# Antibody variants against holo-[acyl-carrier-protein] synthase

The target was holo-[acyl-carrier-protein] synthase from Lactobacillales.

Target sequence: MVFGTGVDNVELSRIQKALTRSERFVEQVLTAVELEKYNSFQSTARKTEFLAGRWAAKEAFSKAYGTGFGKALGMHDLEIKNDELGKPFFTKHPFDGQVHLSISHSNLEAVAFVVLEKN

Starting antibody Fv, with VH and VL each numbered sequentially: VH: QVELVQSGAEVKKPGESLKISCKGSGYTFTDRNIGWVRQAPGKGLEWMGIIYPIHDLTRYSPSFQGQVTISADKSISTAYLQWSSLKASDTAMYYCATLPRDGRYLEYWGQGTLVTVSS VL: DIALTQPASVSGSPGQSITISCTGTSSDVFELFHVSWYQQHPGKAPKLMIYDVNKRPSGVSNRFSGSKSGNTASLTISGLQAEDEADYYCSSVDYFSNEFVFGGGTKLTVL

Predicted structure:
Amino acid sequence: MVFGTGVDNVELSRIQKALTRSERFVEQVLTAVELEKYNSFQSTARKTEFLAGRWAAKEAFSKAYGTGFGKALGMHDLEIKNDELGKPFFTKHPFDGQVHLSISHSNLEAVAFVVLEKN
Amino acid sequence: QVELVQSGAEVKKPGESLKISCKGSGYTFTDRNIGWVRQAPGKGLEWMGIIYPIHDLTRYSPSFQGQVTISADKSISTAYLQWSSLKASDTAMYYCATLPRDGRYLEYWGQGTLVTVSS
Amino acid sequence: DIALTQPASVSGSPGQSITISCTGTSSDVFELFHVSWYQQHPGKAPKLMIYDVNKRPSGVSNRFSGSKSGNTASLTISGLQAEDEADYYCSSVDYFSNEFVFGGGTKLTVL
């Protein structure tokens, strides 16, 4: 049974603006594991794309979960890795069920879609 | 045709308890969140807190943490706001409003409950 | 923590366009946050006019529009009518804390 769905998109330019305005933004969004991956990228464009994808994925989860972020659900309660085929998946989340994730991007924006499934 | 109907106006003395209600109709109660907003006479809107019926969770604005209790009874599609000991400064209009599970805005508002606390 | 600053009052004549500003002052990532706008007539509950920066709920006149650039969101009312005289509140949510905040409100007077 589908518990909830969520979609979010974010313009890469807005992520770039946040990066220039806030030294803490990356650490506010990414877990330590995700930050290591972020820092492994050589180019600013790849870093921006990665961060935008994780932002959109975490936002999409918060919408599917139905709480938004805050005391009920923090950005660091969610962690995403890629599998051997490059498919993103949540390795850390509070949902008692299955979580399905898809992330896509263009040169202008990142989009993420989340489905929460019970039993 | 989502509708929120609040309980009627209350006149109380300092130190008395009070529980006001907000009954939802026209939607499945767990499909939306319920927020509470205070408006002191002649003043602006203040966020008090939220209940997430699907998660049985409540969260409070820092200004109202420990000052009120937000609760719900899903079996009768009703949210509550209550005080154990009213103060004169609690004199205000109190609104409940729905938030979509995937949204961060107050879409449908109750008519308000005027609470007057005077000696 | 986000704080939203609105002018205390604005005025305009029937048929004019007016803009009400809402400036985020205590968040360096306000660009990423969504904004909503509420209209409140005296003695009435607030009504949602704009959500997600620029979207209108069903039943809200297309004379109302929203925008956001940098740290400032704007509500624009075109073809001003007497019935538009009300208090207007912006609101936003800090996505990291999920704390809702309202602006202080703007009284619109139609001259």
């Amino acid at each position: 049974m589908v518990f909830g769905t969520g979609v979010d998109n974010v313009e890469l330019s807005r992520i770039q603006k946040a990066l220039t305005r806030s030294e803490r933004f990356v650490e506010q969004v990414l877990t330590a594991v995700e930050l290591e991956k972020y820092n492994s990228f050589q180019s600013t464009a790849r870093k921006t794309e990665f961060l935008a994808g994780r932002w959109a994925a975490k936002e999409a989860f918060s919408k599917a979960y139905g709480t938004g972020f805050g005391k009920a659900l923090g950005m660091h309660d969610l962690e995403i890795k890629n599998d051997e085929l490059g498919k993103p998946f949540f390795t850390k989340h509070p949902f008692d069920g299955q979580v399905h994730l898809s992330i896509s991007h263009s040169n202008l924006e990142a989009v993420a879609f989340v489905v929460l499934e019970k039993n | 045709q989502v509708e929120l109907v609040q309980s009627g106006a209350e006149v109380k003395k300092p130190g008395e308890s009070l529980k006001i209600s907000c009954k939802g109709s026209g939607y499945t109660f767990t499909d939306r969140n319920i927020g509470w907003v205070r408006q002191a006479p002649g003043k602006g809107l203040e966020w008090m807190g939220i209940i997430y019926p699907i998660h049985d969770l409540t969260r409070y604005s820092p200004s109202f943490q420990g000052q009120v209790t937000i609760s719900a009874d899903k079996s009768i599609s009703t949210a509550y706001l209550q005080w154990s000991s009213l103060k004169a400064s609690d004199t205000a209009m109190y609104y409940c409003a729905t938030l979509p599970r995937d949204g961060r805005y107050l879409e449908y508002w109750g008519q308000g409950t005027l609470v007057t606390v005077s000696s | 923590d986000i704080a939203l600053t609105q002018p205390a009052s604005v005025s305009g004549s029937p048929g004019q366009s007016i803009t009400i500003s809402c400036t985020g002052t205590s968040s360096d990532v306000f660009e990423l946050f969504h904004v909503s706008w509420y209209q409140q007539h005296p003695g009435k509950a607030p009504k949602l006019m704009i959500y997600d920066v620029n979207k209108r709920p069903s039943g809200v006149s297309n004379r109302f529009s929203g925008s956001k650039s940098g740290n400032t969101a704007s509500l624009t009312i075109s073809g001003l009518q007497a019935e538009d005289e009300a208090d207007y509140y912006c609101s936003s949510v800090d996505y990291f804390s999920n704390e809702f905040v309202f602006g202080g409100g703007t009284k619109l007077t139609v001259l």

All structures were computed, and every statement about binding is a prediction from a modeled interface rather than a measurement.

## 1. VH Y52N + VL D28W

This CDR-H2 and CDR-L1 mutant was predicted to bind worse than the start, which remained the running best. VH Tyr52 had rested against target Thr67 and hydrogen-bonded to its backbone, whereas the shorter asparagine hardly reached it. VL Trp28 kept contact with target Ser22 and added Gln28, but the antibody shifted, and VH His55 lost its hold on target Tyr65.

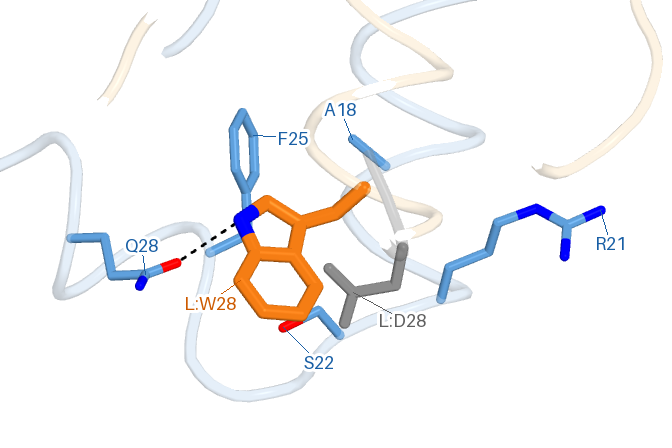
VL D28W near target Arg21, Ser22 and Gln28, with the old side chain gray, the new one orange and target residues blue. Each close-up shows one of several predicted models, with close polar atoms joined by dashes; some don't hold up in repeat predictions, and the text doesn't count them.

## 2. VH R101D + D102V

With these two CDR-H3 mutations, the antibody was predicted to bind far more weakly. VH Arg101 had hydrogen-bonded to the target backbone at Phe3 and Ala64, and VH Asp102 had lain against target Lys63. An aspartate side chain cannot donate such bonds, which may have mattered, but the mutant's placement was too uncertain to show new contacts.

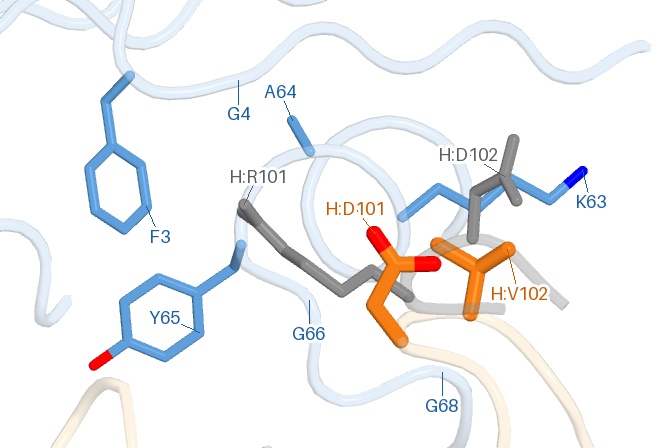
VH R101D + D102V with target Phe3, Lys63 and Ala64.

## 3. VH L99V + Y105G

Shrinking two CDR-H3 residues gave a mutant that was predicted to bind better, and it became the running best. Neither original residue had touched the target consistently. Now VH Val99 and VL Val93 met target Phe69, and VH Gly105 grazed it. The smaller residues plausibly made room for this aromatic ring, outweighing losses that included the salt bridge from VH Arg104 to target Glu59.

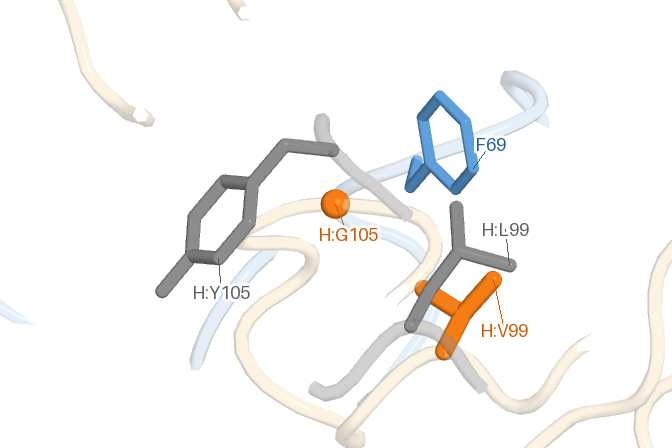
VH L99V + Y105G with target Phe69.

## 4. VH I50R + R59F

This CDR-H2 pair was predicted to bind far worse. VH Ile50 had lightly touched target Phe69 and Gly70, while VH Arg59 had hydrogen-bonded to the backbone of target Ala72. No reliable arrangement emerged for the mutant. A long, charged side chain beside a hydrophobic ring and the removal of a hydrogen-bond donor were both possible causes.

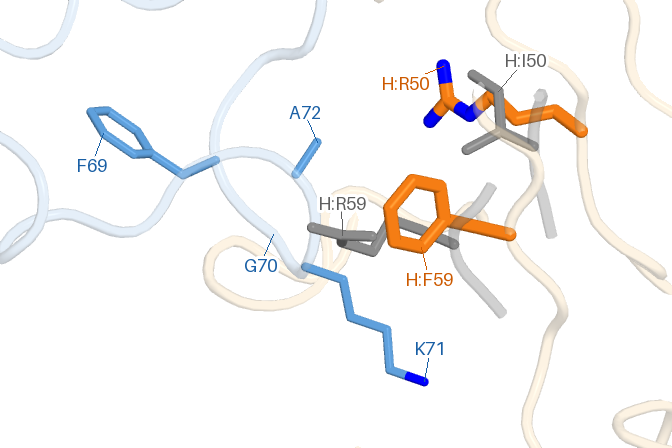
VH I50R + R59F with target Phe69, Gly70, Lys71 and Ala72.

## 5. VH D102W + L106V

Carrying these CDR-H3 mutations, the Fv was predicted to bind much more weakly. VH Trp102 made fuller contact with target Lys63 than aspartate had. However, VH Val106 lacked leucine's contact with target Phe69, and VL Val93 also let go of that ring, so poorer packing there may have contributed.

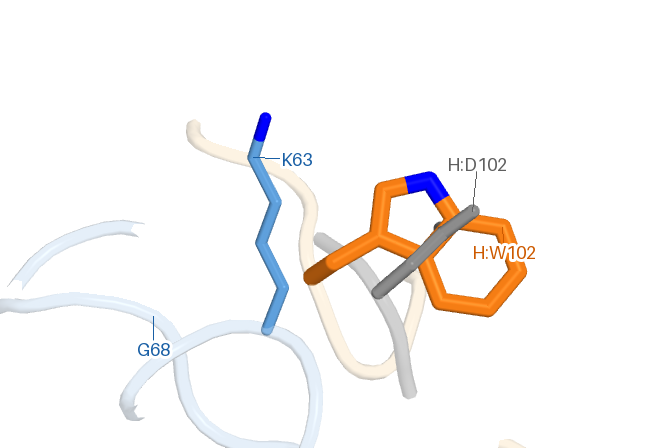
VH D102W with target Lys63 and Gly68.

## 6. VH R101E + VL V29T

This CDR-H3 and CDR-L1 mutant was predicted to bind far worse. The antibody moved, and VH Glu101 lacked arginine's hydrogen bond to the backbone of target Phe3. VL Val29 had nestled against target Ala18 and Phe25, whereas the more polar threonine sat by Ser22. Either the acid or the lost hydrophobic contact could have been responsible.

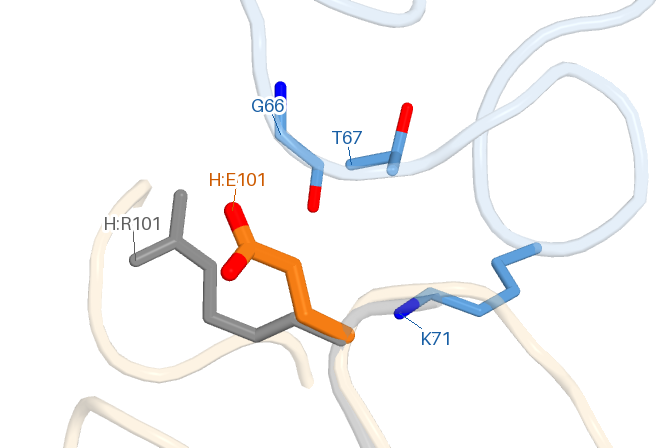
VH R101E with target Gly66, Thr67 and Lys71, the old binder laid onto the new pose.

## 7. VL V53D + F100M

Together, these CDR-L2 and CDR-L3 mutations produced a new running best, predicted to bind more tightly. VL Asp53 just reached target Arg14, where valine had made no lasting contact, and VL Met100 took over phenylalanine's contact with target Phe69. Attraction between aspartate and arginine may have helped, but the contacts changed too little to establish a cause.

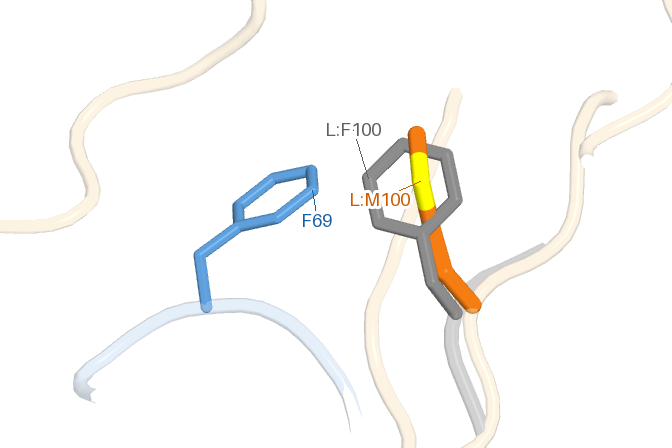
VL F100M with target Phe69.

## 8. VH H55F + V99L

Phenylalanine in CDR-H2, with leucine restored in CDR-H3, gave a mutant predicted to bind far more weakly. VH Phe55 still lay against target Phe3 and Tyr65, but its ring could not reproduce histidine's hydrogen bond to the Tyr65 backbone. VH Leu99, Trp47 and Tyr52 all lost interactions with target Phe69, so both mutations were suspect.

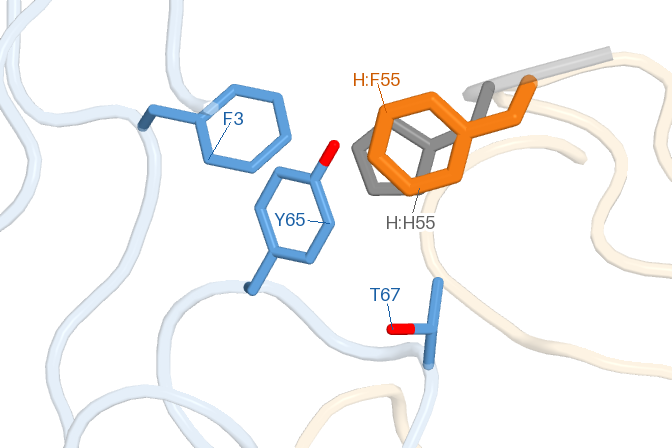
VH H55F with target Phe3, Tyr65 and Thr67.

## 9. VL Y95D + N98G

This CDR-L3 mutant was predicted to bind about as well as the running best and was not kept. VL Asp95 retained tyrosine's contacts with target Trp55 and Glu59, but put a negative charge beside the latter. VL Gly98 traded asparagine's contact with target Lys71 for a main-chain hydrogen bond to Gly70. A penalty and a gain may have canceled.

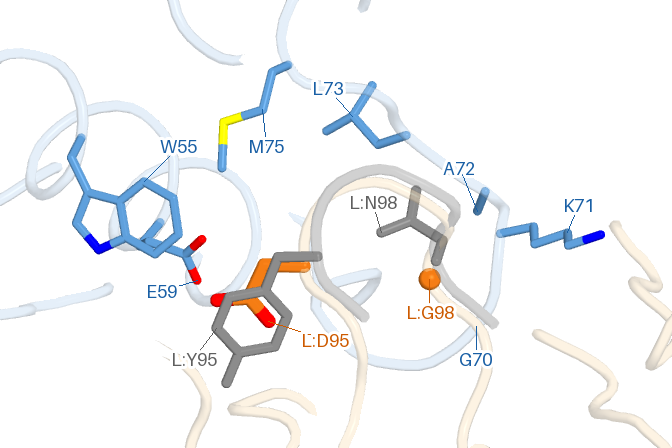
VL Y95D + N98G with target Trp55, Glu59, Gly70 and Lys71.

## 10. VH R101G + VL E31M

Predicted binding hardly changed with these CDR-H3 and CDR-L1 mutations, and neither was carried forward. VH Gly101 gave up arginine's hydrogen bond to target Phe3 but formed a main-chain bond with Gly68. VL Met31 exchanged salt bridges to target Lys17 and Arg21 for packing against Ala18 and Arg21. Arginine thus seemed dispensable at VH 101, suggesting that any harm from the earlier acids came from what they introduced, such as negative charge.

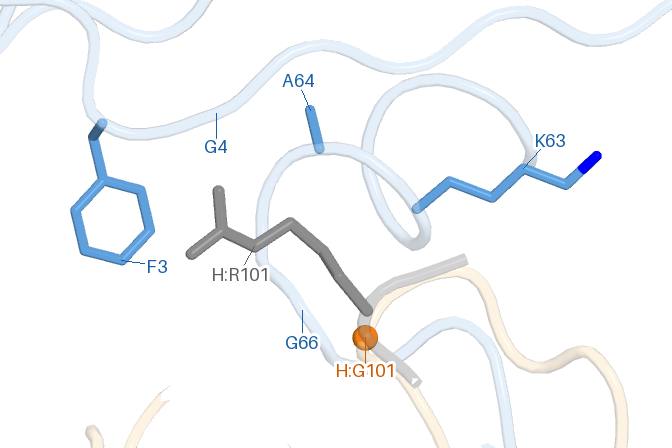
VH R101G with target Phe3, Ala64 and Gly66.

## 11. VL F33Q + M100D

With polar residues at these CDR-L1 and CDR-L3 sites, the antibody was predicted to bind much as before, and the running best stood. Neither residue at VL 33 engaged the target. VL Asp100 abandoned methionine's contact with target Phe69 and only brushed Lys71. Possible compensation came from main-chain bonds between VH Arg101 and target Thr67 and Gly68, and a salt bridge between VH Arg104 and target Glu59.

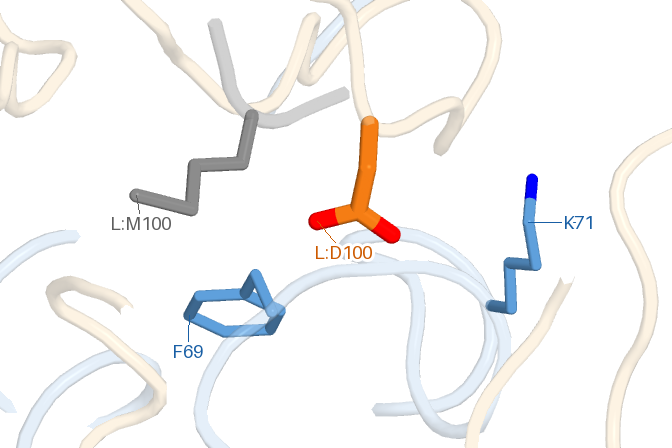
VL M100D with target Phe69 and Lys71.

## 12. VH G103N + VL D28E

This CDR-H3 and CDR-L1 pair was predicted to bind about equally well and was set aside. VH Asn103 hydrogen-bonded to the backbone of target Phe69, which glycine had only skimmed, while VL 28 switched from target Arg21 to Ser22. VH Trp47, Tyr52 and Val99 lost their interactions with target Phe69, perhaps offsetting the gains.

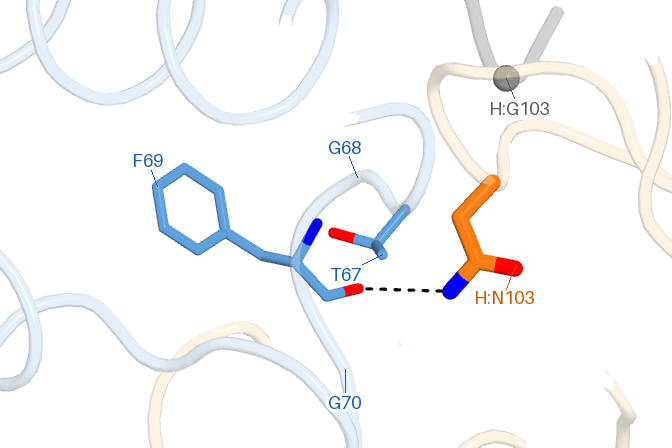
VH G103N with target Gly68 and Phe69.

## 13. VH Y52L + VL S97P

After these changes to CDR-H2 and CDR-L3, the Fv was predicted to bind worse. VH Leu52 preserved packing against target Thr67 and Ala72 but lacked tyrosine's hydrogen bond to the Phe69 backbone. As in mutant 1, this suggested a need for both reach and a donor. VL 97 had no stable target contact either way, although proline could have altered its loop.

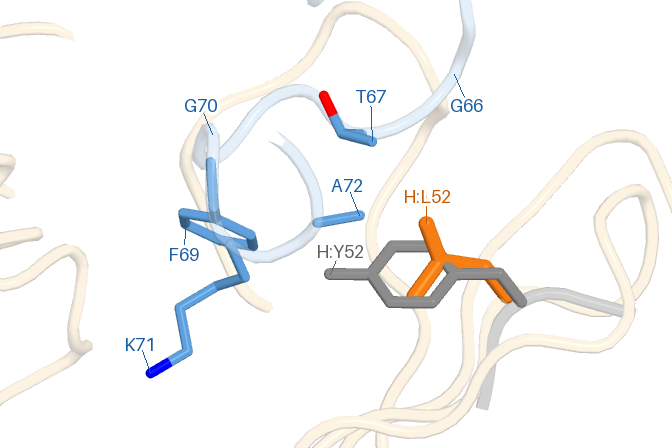
VH Y52L with target Thr67, Phe69 and Ala72.

## 14. VL Y95W + N98S

These CDR-L3 mutations left predicted binding essentially unchanged and were not retained. VL Trp95 spread beyond target Trp55 and Glu59 to Ser62, Lys71 and Met75, and VL Ser98 added a hydrogen bond to the target Lys71 backbone. VL Glu31 meanwhile lost its backbone bond to target Arg14. Broader contact did not guarantee a better prediction.

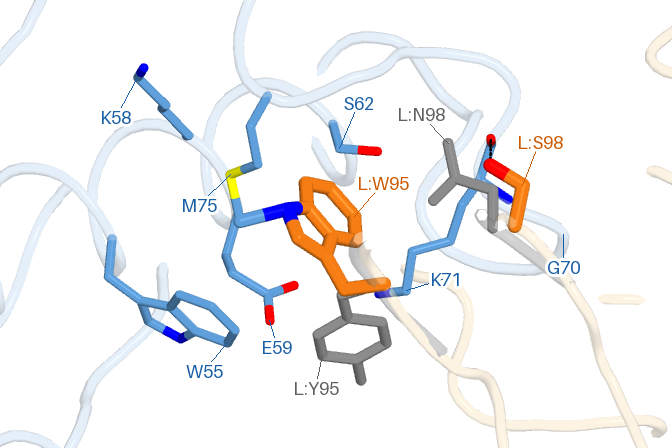
VL Y95W + N98S with target Trp55, Glu59, Lys71 and Met75.

## 15. VL N98G + M100F

This CDR-L3 mutant was predicted to bind more tightly and became the running best. VL Gly98 replaced packing against target Lys71 with a main-chain hydrogen bond to it. The restored VL Phe100 lacked methionine's contact with target Phe69, which VH Trp47 and Val99 also released. Elsewhere, VH Arg101 gained main-chain bonds to target Thr67 and Gly68, and VH Arg104 regained its salt bridge to target Glu59. Glycine's flexibility may have eased backbone pairing, although its effect was not isolated.

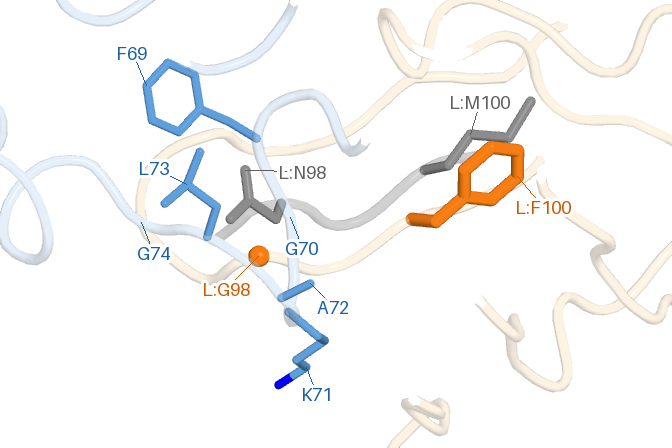
VL N98G + M100F with target Phe69, Gly70 and Lys71.

## 16. VH D102Y + VL Y95R

The antibody with these CDR-H3 and CDR-L3 mutations was predicted to bind far worse. VL Arg95 formed a salt bridge with target Glu59 but lost tyrosine's packing against Trp55 and Met75. VH Tyr102 scarcely met target Lys63, where aspartate had rested, and VH Arg101 lost its main-chain bonds to target Thr67 and Gly68. The new charge pair apparently could not offset these losses.

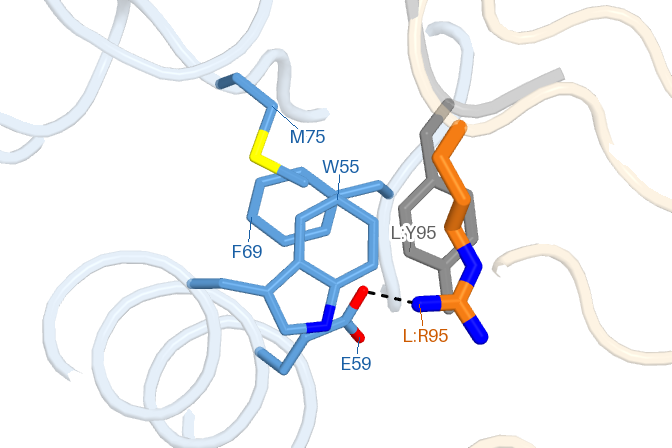
VL Y95R with target Trp55, Glu59, Phe69 and Met75.

## The overall best and what the predictions favor

Mutant 15 was the overall best and was predicted to bind far better than the start. It carried VH L99V + Y105G and VL V53D + N98G, with VL 100 back to phenylalanine.

Final sequence: VH: QVELVQSGAEVKKPGESLKISCKGSGYTFTDRNIGWVRQAPGKGLEWMGIIYPIHDLTRYSPSFQGQVTISADKSISTAYLQWSSLKASDTAMYYCATVPRDGRGLEYWGQGTLVTVSS VL: DIALTQPASVSGSPGQSITISCTGTSSDVFELFHVSWYQQHPGKAPKLMIYDDNKRPSGVSNRFSGSKSGNTASLTISGLQAEDEADYYCSSVDYFSGEFVFGGGTKLTVL

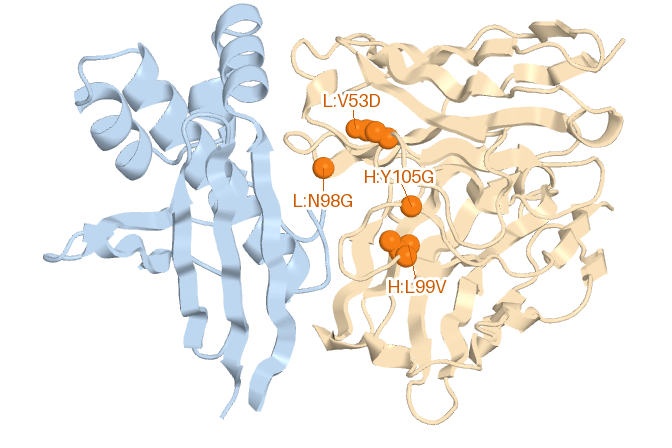
The final complex, with the target pale blue, the binder pale orange and side chains that differ from the start as orange spheres.

Because mutations always came in pairs, preferences at single positions are inferences. Along the target stretch from Tyr65 to Ala72, the predictions favor close packing and backbone hydrogen bonds, supplied by VH Asn33, Tyr52, His55 and Arg59 and the main chains of VH 101 and VL Gly98. They also favor small residues at VH 99 and 105, with leucine kept at VH 106.

Against the target helices, the favored design placed hydrophobic VL Val29, Leu32, Tyr95 and Phe96 over target Phe25, Trp55 and Met75, although VL 32 and 96 were never varied and VL 95 tolerated some change. It also paired VH Arg104 with target Glu59, and may have benefited from an acid at VL 53 near target Arg14.

The predictions argue against acids at VH 101, hydrophobic or aromatic replacements for VH Asp102, arginine at VH 50 or VL 95, and removing the hydrogen-bond donors of CDR-H2.